# Antibody Fv variants against ThiS

The target is the thiamine biosynthesis protein ThiS from Cytophagales.

Target sequence: MTVFVNDTPHEAPGPAPTLAAALSPLHLDGQRGIAVAVNDTVVPRPDWPTHTLQRQDRILIIRATQGG

Starting Fv, numbered sequentially along each chain: VH: QVQLQESGPGLVKPSQTLSLTCSFSGFSLSNPLVGVGWIRQPSGKGLEWLAHISSSGYTYYNPSLKSRLTISKDTSKNQVSLKITSVTAADTAVYFCAREDLFLDALDSWGQGTLVTVSS VL: DIQMTQSTSSLSASVGDRVTITCRASQSINNNLNWYQQKPGKAVKLLIYWASSLHSGVPSRFSGSGSGTDYTLTISSLQQEDFATYFCQQYYGGPLTFGQGTKLEIK

In silico complex, binder last:
């Protein structure tokens, strides 16, 4: 399933992938100071394992600036 | 400074709908990196998270109560509301609202709570 | 659901003591663990987020540590105002869940 991460196409693993599964290769799970939006809607971090992606979803990774 | 205050009916009869309002100041739900959650604490017991709503309208409900809960927001009034349908004595608790900081991943400011008693 | 267990429900100590409160998660939560302080008649206060990060305005005698499933809150020199109930809470996944709380009583 193709989704977009920061406007770059990515293949999400498996049928009915979760946001957590799609983000796993990016190793964000241990990093603080990150917010993630799907189609302009911020998905809180505890909801990543249950948020199901759809084909061509747009994922935006928002990082805190330095010092954070 | 961030402040949140819960308001509710105090006493609700069984089978009725419990309606709660969180009024807040010092932040806005126009900020996409915040949300508001509801937590309850029955007397002498632990904290139970109920639901949250992000500034963008993303909602998630505790699965153990999901069919009875509705969370909503009114950004212009700086308010978030929670409804719990079909209440029983088990819903008697102090109810808190709290701001979620979606960068810190924490409930970083809480109201003082409001007691709701379910009784005939 | 991720269960959070605080094995000690009540703990007594004296002013000046070093106090450690423990919290165990039913699965690895990758340090996405918060600590809160609850005092009667006051709003709940965030102390520690991300296992070890001190929230703004919290005294430096509070610290957090741990990883995986096992986490601790430490108060290095207990003060009179630290009488409270302390809760851990995971922000890792599913419904947010809290430990049962540890009530800290000052002798």
């Amino acid at each position: 399933m193709t989704v977009f991460v920061n406007d770059t196409p990515h293949e999400a693993p498996g049928p009915a992938p979760t946001l957590a599964a799609a983000l796993s290769p990016l190793h964000l799970d241990g990093q603080r100071g990150i917010a993630v939006a799907v189609n302009d809607t911020v998905v809180p971090r505890p909801d990543w394992p249950t948020h199901t992606l759809q084909r061509q979803d747009r994922i935006l990774i928002i990082r805190a600036t330095q010092g954070g | 400074q961030v402040q949140l205050q819960e308001s509710g009916p105090g006493l609700v009869k069984p089978s009725q709908t419990l309606s709660l309002t969180c009024s807040f100041s010092g932040f806005s739900l126009s900020n996409p990196l915040v949300g508001v959650g509801w937590i309850r604490q029955p007397s002498g017991k632990g904290l139970e998270w109920l639901a949250h709503i992000s500034s963008s309208g993303y909602t998630y409900y505790n699965p153990s109560l999901k069919s009875r809960l509705t969370i909503s927001k009114d950004t212009s009034k700086n308010q978030v509301s929670l409804k719990i349908t079909s209440v029983t004595a088990a819903d008697t608790a102090v109810y808190f609202c709290a701001r979620e900081d979606l960068f810190l991943d924490a409930l970083d400011s809480w109201g003082q709570g409001t007691l709701v008693t379910v009784s005939s | 659901d991720i269960q959070m267990t605080q094995s000690t429900s009540s703990l007594s100590a004296s002013v000046g003591d070093r106090v450690t409160i423990t919290c165990r998660a039913s699965q690895s939560i990758n340090n996405n663990l918060n600590w809160y302080q609850q005092k009667p008649g006051k709003a709940v206060k965030l102390l520690i987020y991300w296992a070890s990060s001190l929230h703004s305005g919290v005294p430096s005698r509070f610290s957090g540590s741990g990883s995986g499933t096992d986490y601790t809150l430490t108060i290095s020199s207990l003060q009179q105002e630290d009488f409270a109930t302390y809760f851990c809470q995971q922000y890792y996944g599913g419904p947010l869940t809290f430990g049962q709380g540890t009530k800290l009583e000052i002798k």

No experimental data stand behind these structures or binding outcomes; all are computed predictions.

## CDR-L3 and target Pro46 and Pro49

VL p.Gly93Ile is predicted to bind better than the starting Fv. Glycine only grazes target Pro46 and Pro49, whereas isoleucine packs against Pro49. A proline ring offers a nonpolar surface, and covering it with a branched hydrocarbon side chain probably accounts for the gain. This variant becomes the parent, the design on which further mutations are made and against which they are judged.

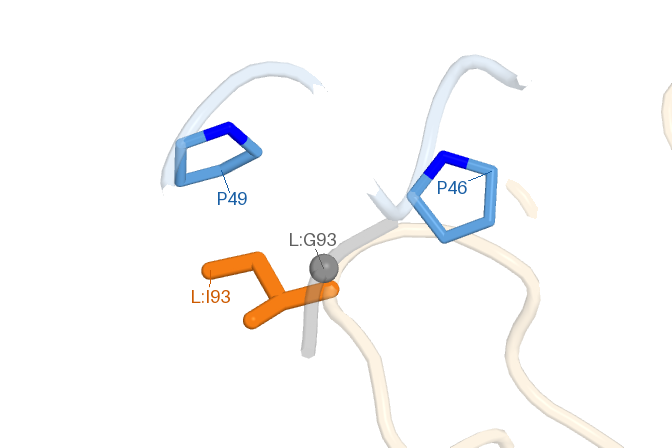
VL p.Gly93Ile, with the old side chain in gray, the new one in orange, and target Pro46 and Pro49 in blue. Throughout, dashed lines are the polar contacts of just the one model drawn; the description keeps to bonds found in a majority of the models.

Predicted binding after VL p.Tyr91Asn is weaker. Tyrosine rests against target Pro46, but the shorter asparagine makes only glancing contact with target Arg45 and Pro46. VH Tyr58 also loses its hydrogen bond and packing with target His51. Aromatic rings pair well with proline, so removing the ring is a likely cost. The parent keeps VL Tyr91.

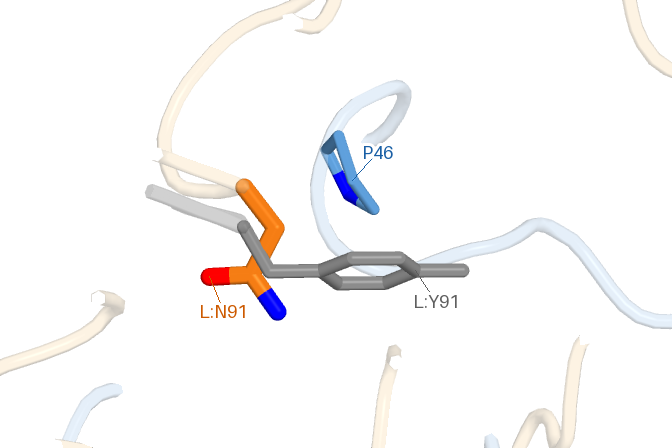
VL p.Tyr91Asn beside target Pro46.

VL p.Tyr91Arg, at the same position, disfavors binding in the model. Arginine is long enough to maintain packing with target Pro46, although VH Tyr58 again loses its contacts with target His51. Reaching the proline is apparently not enough: a flexible cation may be a poor substitute for an aromatic ring, particularly near target Arg45. The mutation is dropped.

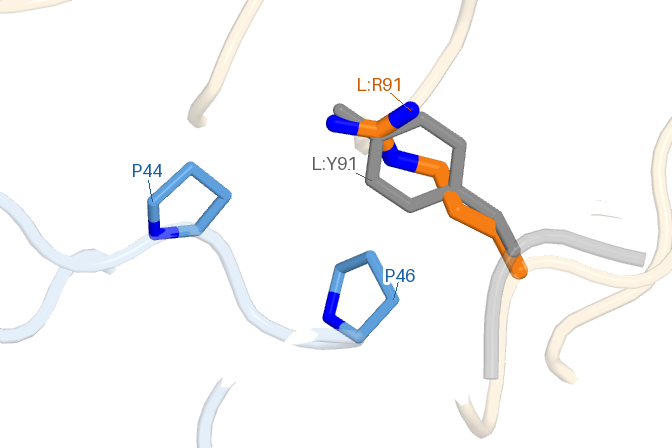
VL p.Tyr91Arg with target Pro44 and Pro46.

## The VH loops and the strands at target Ala35 and Ile62

Modelled binding under VH p.Phe103Gln is impaired. In CDR-H3, phenylalanine lies across target Gly33, Ile34, Ala35, Ile62, Arg63 and Ala64, all of which glutamine merely brushes. This largely nonpolar patch probably suits a broad hydrophobic ring better than a polar amide. New packing between VH Leu33 and target Ile62 does not make up the loss, and the parent stands.

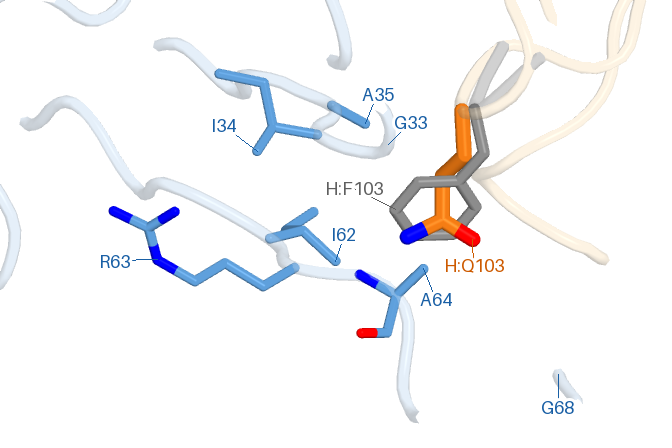
VH p.Phe103Gln with target Gly33 to Ala35 and Ile62 to Ala64.

Under VH p.Leu33Tyr, predicted affinity goes up. The CDR-H1 leucine scarcely reaches target Ala35 and Val42, while tyrosine packs against both and against target Ile62. VH Phe103 also gains a backbone-to-backbone hydrogen bond with target Gly33. The larger ring appears to fill space over the hydrophobic patch that leucine leaves open. The mutation is carried forward.

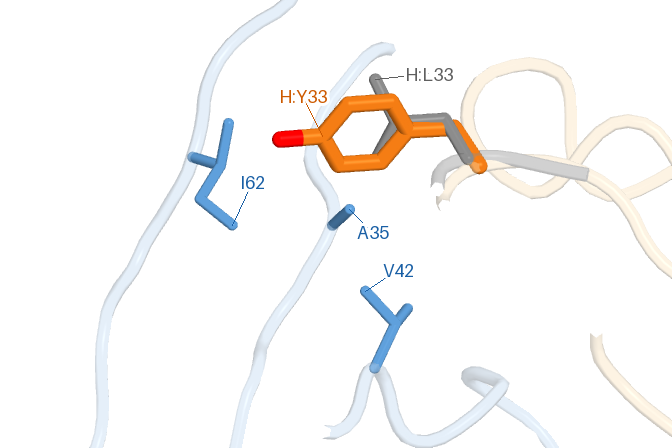
VH p.Leu33Tyr with target Ala35, Val42 and Ile62.

## CDR-L3 and CDR-H2 along target Val42 to His51

For VL p.Tyr91Ile, the predicted direction of binding is sharply downward. Close packing on target Pro46 gives way to marginal contact. Isoleucine is nonpolar, but it is shorter than tyrosine and branches near the backbone, which suggests that hydrophobicity cannot replace the reach and flat face of the ring. The parent is unchanged.

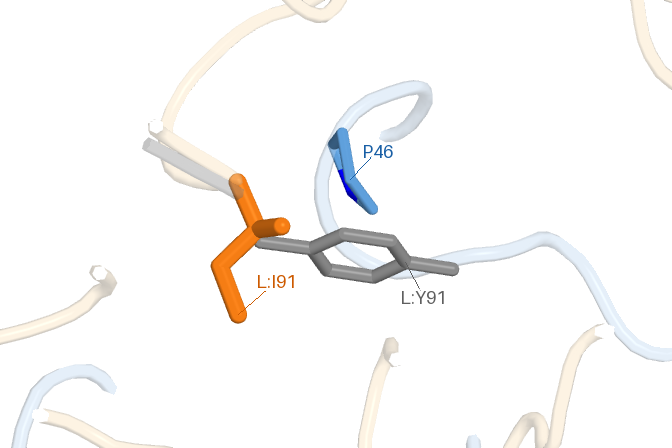
VL p.Tyr91Ile beside target Pro46.

For VH p.Tyr60Phe, the computed call is no appreciable difference. Both rings pack against target Asp47, and phenylalanine also meets target Thr50 in the same helical stretch. The tyrosine hydroxyl seems dispensable here, and the added contact brings no evident benefit. The parent retains tyrosine.

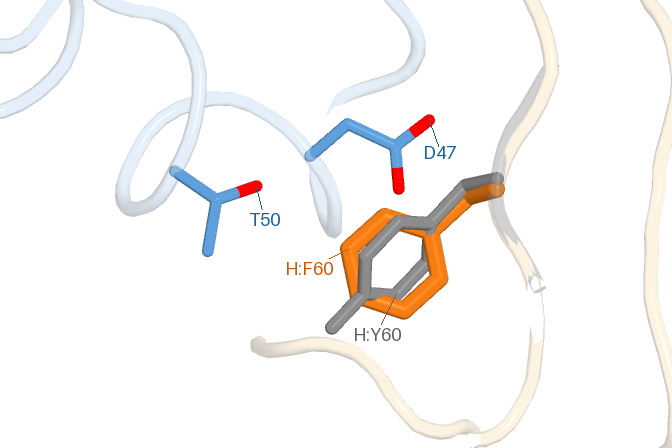
VH p.Tyr60Phe with target Asp47 and Thr50.

Binding after VH p.Ser54Asp is predicted to be much weaker. Serine and aspartate alike only skim target Val42, and the contact changes fall on nearby VH Tyr58. That residue gains a hydrogen bond to target Asp47 but loses its packing with target Val43 and His51, along with its hydrogen bond to the histidine. A carboxylate beside a nonpolar valine may be costly to desolvate and may unsettle the fit of CDR-H2. The variant is set aside.

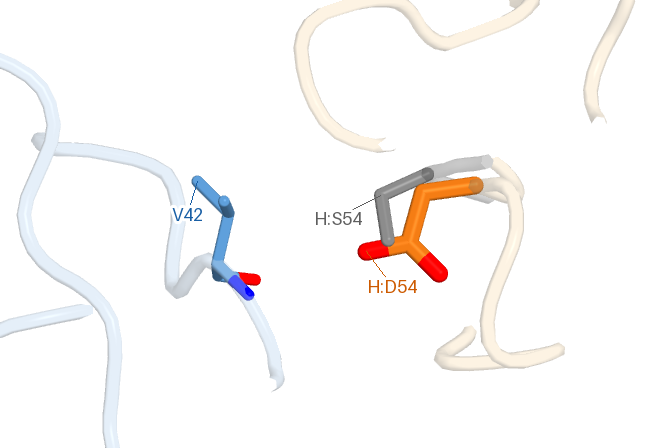
VH p.Ser54Asp beside target Val42.

## The CDR3 loops across the target strands and helix

VH p.Phe103Pro, within CDR-H3, is predicted to disfavor binding strongly. The parent phenylalanine covers target Ile34, Ala35, Ile62, Arg63 and Ala64, and its backbone hydrogen-bonds to that of target Gly33. The variant cannot be placed reliably on the target, so its contacts are unknown. On general grounds, proline removes the aromatic surface, lacks a backbone NH and restricts the loop, any of which could contribute. Phenylalanine stays.

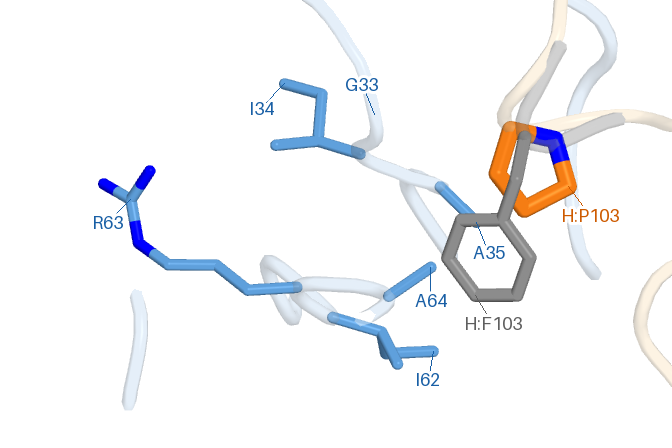
VH p.Phe103Pro with target Gly33 to Ala35 and Ile62 to Ala64.

Computed binding under VL p.Ile93Tyr is severely impaired. Tyrosine packs against target Pro49 as isoleucine does, so the contacts do not explain the result. One possibility is that this part of CDR-L3 accommodates a compact side chain more easily than a long, rigid one. The parent keeps isoleucine.

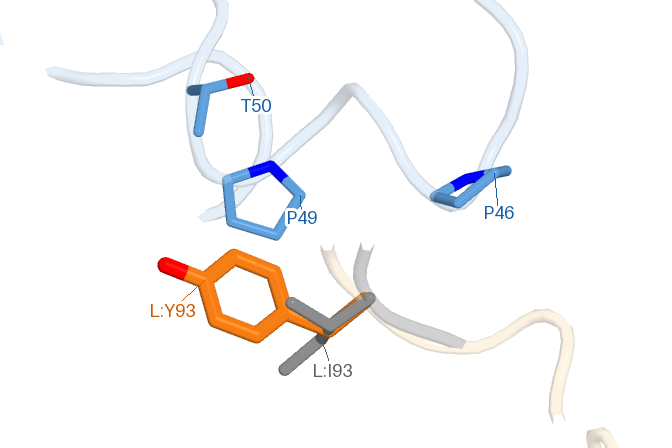
VL p.Ile93Tyr with target Pro46, Pro49 and Thr50.

Under VH p.Leu102Phe, modelled affinity for the target rises. Both side chains lie against target Val42 and Pro44, in the loop leading into the helix, so no new partner accounts for the gain. The flat ring may cover the same valine and proline surface more closely. This variant becomes the parent.

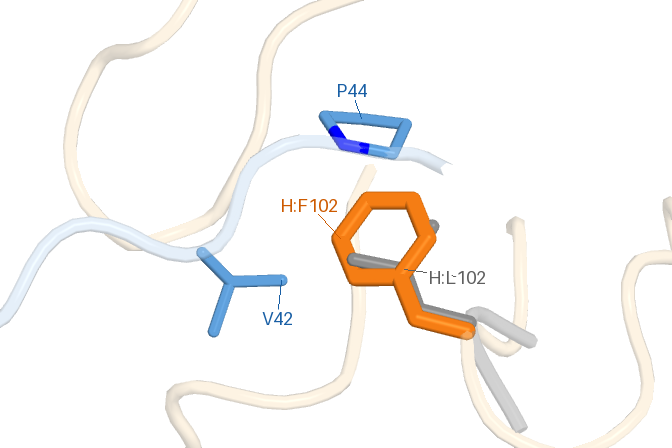
VH p.Leu102Phe with target Val42 and Pro44.

## The VL loops at target Asp29 to Gly33 and Arg45

For VL p.Asn32Phe, the predicted direction of binding is upward. The CDR-L1 asparagine has only slight contact with target Asp29 and Arg45, whereas phenylalanine packs against target Gly30, Arg32 and Arg45. Arginine offers an aromatic ring both an aliphatic stem and a flat cationic group, which may explain the preference. Neighboring contacts shift as well: VL Asn30 loses its hydrogen bond to target Asp29, and VL Trp50 exchanges target Gly30 and Gln31 for Gly33. The mutation is carried forward.

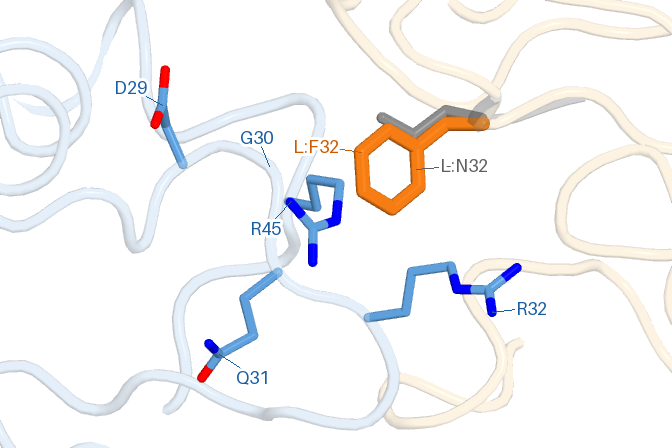
VL p.Asn32Phe with target Asp29 to Arg32 and Arg45.

For VL p.Tyr91Lys, the computed call is far worse. In the current parent, tyrosine packs against both target Arg45 and Pro46. Lysine retains only the proline contact and brings a positive charge near the arginine. Since asparagine, arginine and isoleucine also fall short, the simplest inference is that this position needs the aromatic ring, with charge repulsion a possible extra cost. The variant is not kept.

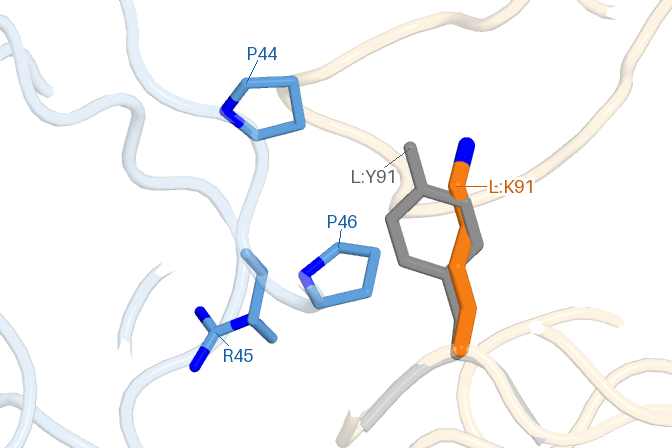
VL p.Tyr91Lys with target Pro44, Arg45 and Pro46.

Binding after VL p.Phe32Gly is expected to be weaker. Glycine makes no lasting contact in place of the ring's packing with target Gly30, Arg32 and Arg45. Packing is also lost between VH Phe103 and target Arg63, VL Trp50 and target Gly33, and VL Tyr91 and target Arg45. Some earlier contacts return: VL Asn30 hydrogen-bonds to target Asp29, the VH Phe103 backbone bonds to target Gly33, and VL Trp50 meets target Gln31. These apparently count for less than the lost packing, and phenylalanine remains.

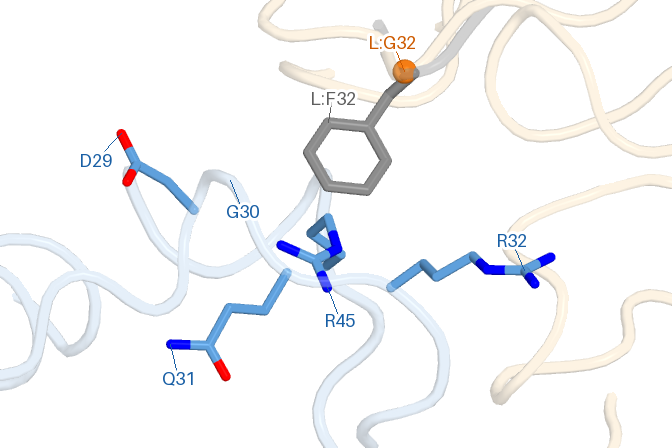
VL p.Phe32Gly with target Asp29 to Arg32 and Arg45.

VL p.Ser53Gly, within CDR-L2, has an essentially neutral influence on predicted binding. The serine hydrogen-bonds to target Arg32 in the starting Fv but only grazes it in the current parent. Glycine has no consistent target contact, and there seems to be little left to lose. The parent keeps serine.

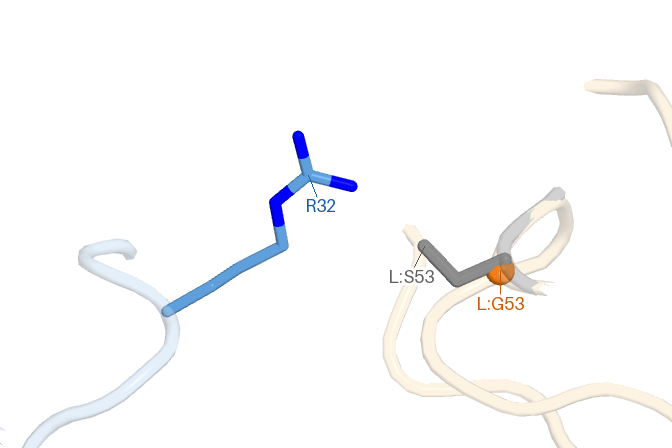
VL p.Ser53Gly beside target Arg32.

Modelled binding under VL p.Trp50Gln is roughly preserved. Tryptophan packs against target Arg32 and Gly33, while glutamine keeps only the arginine contact. The large indole therefore appears to add little in this background, perhaps because VL Phe32 also covers target Arg32. The mutation is not adopted.

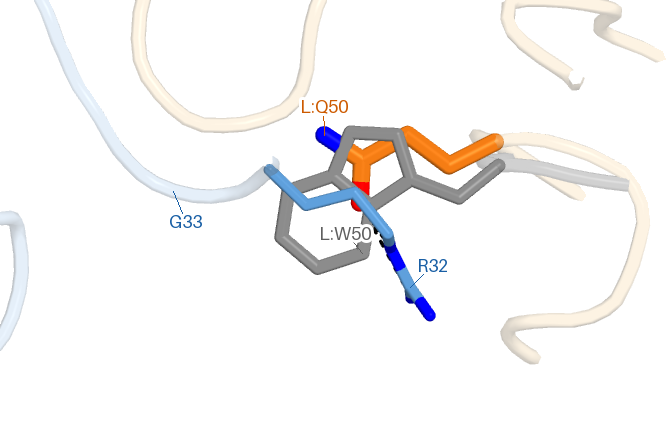
VL p.Trp50Gln with target Arg32 and Gly33.

## The whole interface

The best design combines VH p.Leu33Tyr/p.Leu102Phe with VL p.Asn32Phe/p.Gly93Ile. It is predicted to bind far better than the starting Fv, and its interface is modelled with confidence.

Final Fv: VH: QVQLQESGPGLVKPSQTLSLTCSFSGFSLSNPYVGVGWIRQPSGKGLEWLAHISSSGYTYYNPSLKSRLTISKDTSKNQVSLKITSVTAADTAVYFCAREDFFLDALDSWGQGTLVTVSS VL: DIQMTQSTSSLSASVGDRVTITCRASQSINNFLNWYQQKPGKAVKLLIYWASSLHSGVPSRFSGSGSGTDYTLTISSLQQEDFATYFCQQYYIGPLTFGQGTKLEIK

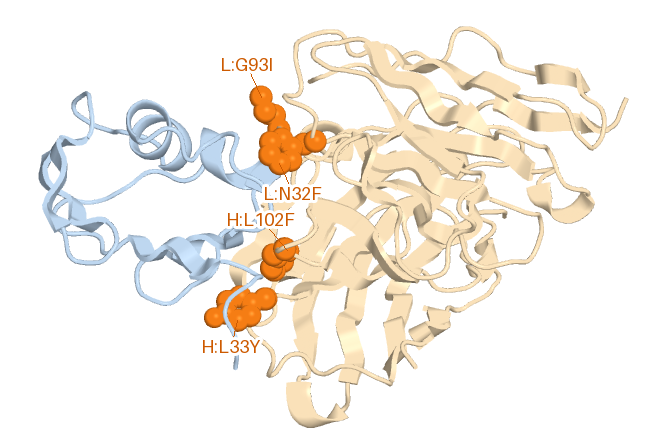
The final complex, with the target in pale blue, the Fv in pale orange, and side chains that differ from the start as orange spheres.

The predictions favor a binder that covers the nonpolar surfaces and arginine side chains of ThiS with aromatic rings. VH Phe103 and VH Tyr33 share the strand patch around target Ala35 and Ile62, and VH Phe102 covers target Val42 and Pro44. VL Tyr91 lies against target Arg45 and Pro46, while VL Phe32 engages target Arg32 and Arg45. At VL position 93, facing target Pro49, the preference is instead for the medium-sized aliphatic isoleucine over either glycine or tyrosine.

The favored design also retains a salt bridge from VH Asp105 to target Arg45, and hydrogen bonds from VH His52 to target Asp47, VH Tyr58 to target His51, and the VL Gly94 backbone to target Pro46. No variant mutates these residues, so their individual worth is untested. VH position 60 tolerates phenylalanine, VL position 50 glutamine and VL position 53 glycine, each as a single change.

The predictions argue against giving up the rings at VH position 103 and VL positions 32 and 91, especially for proline at VH 103 or isoleucine or lysine at VL 91. They also strongly disfavor aspartate at VH position 54, beside target Val42, and the bulk of tyrosine at VL position 93.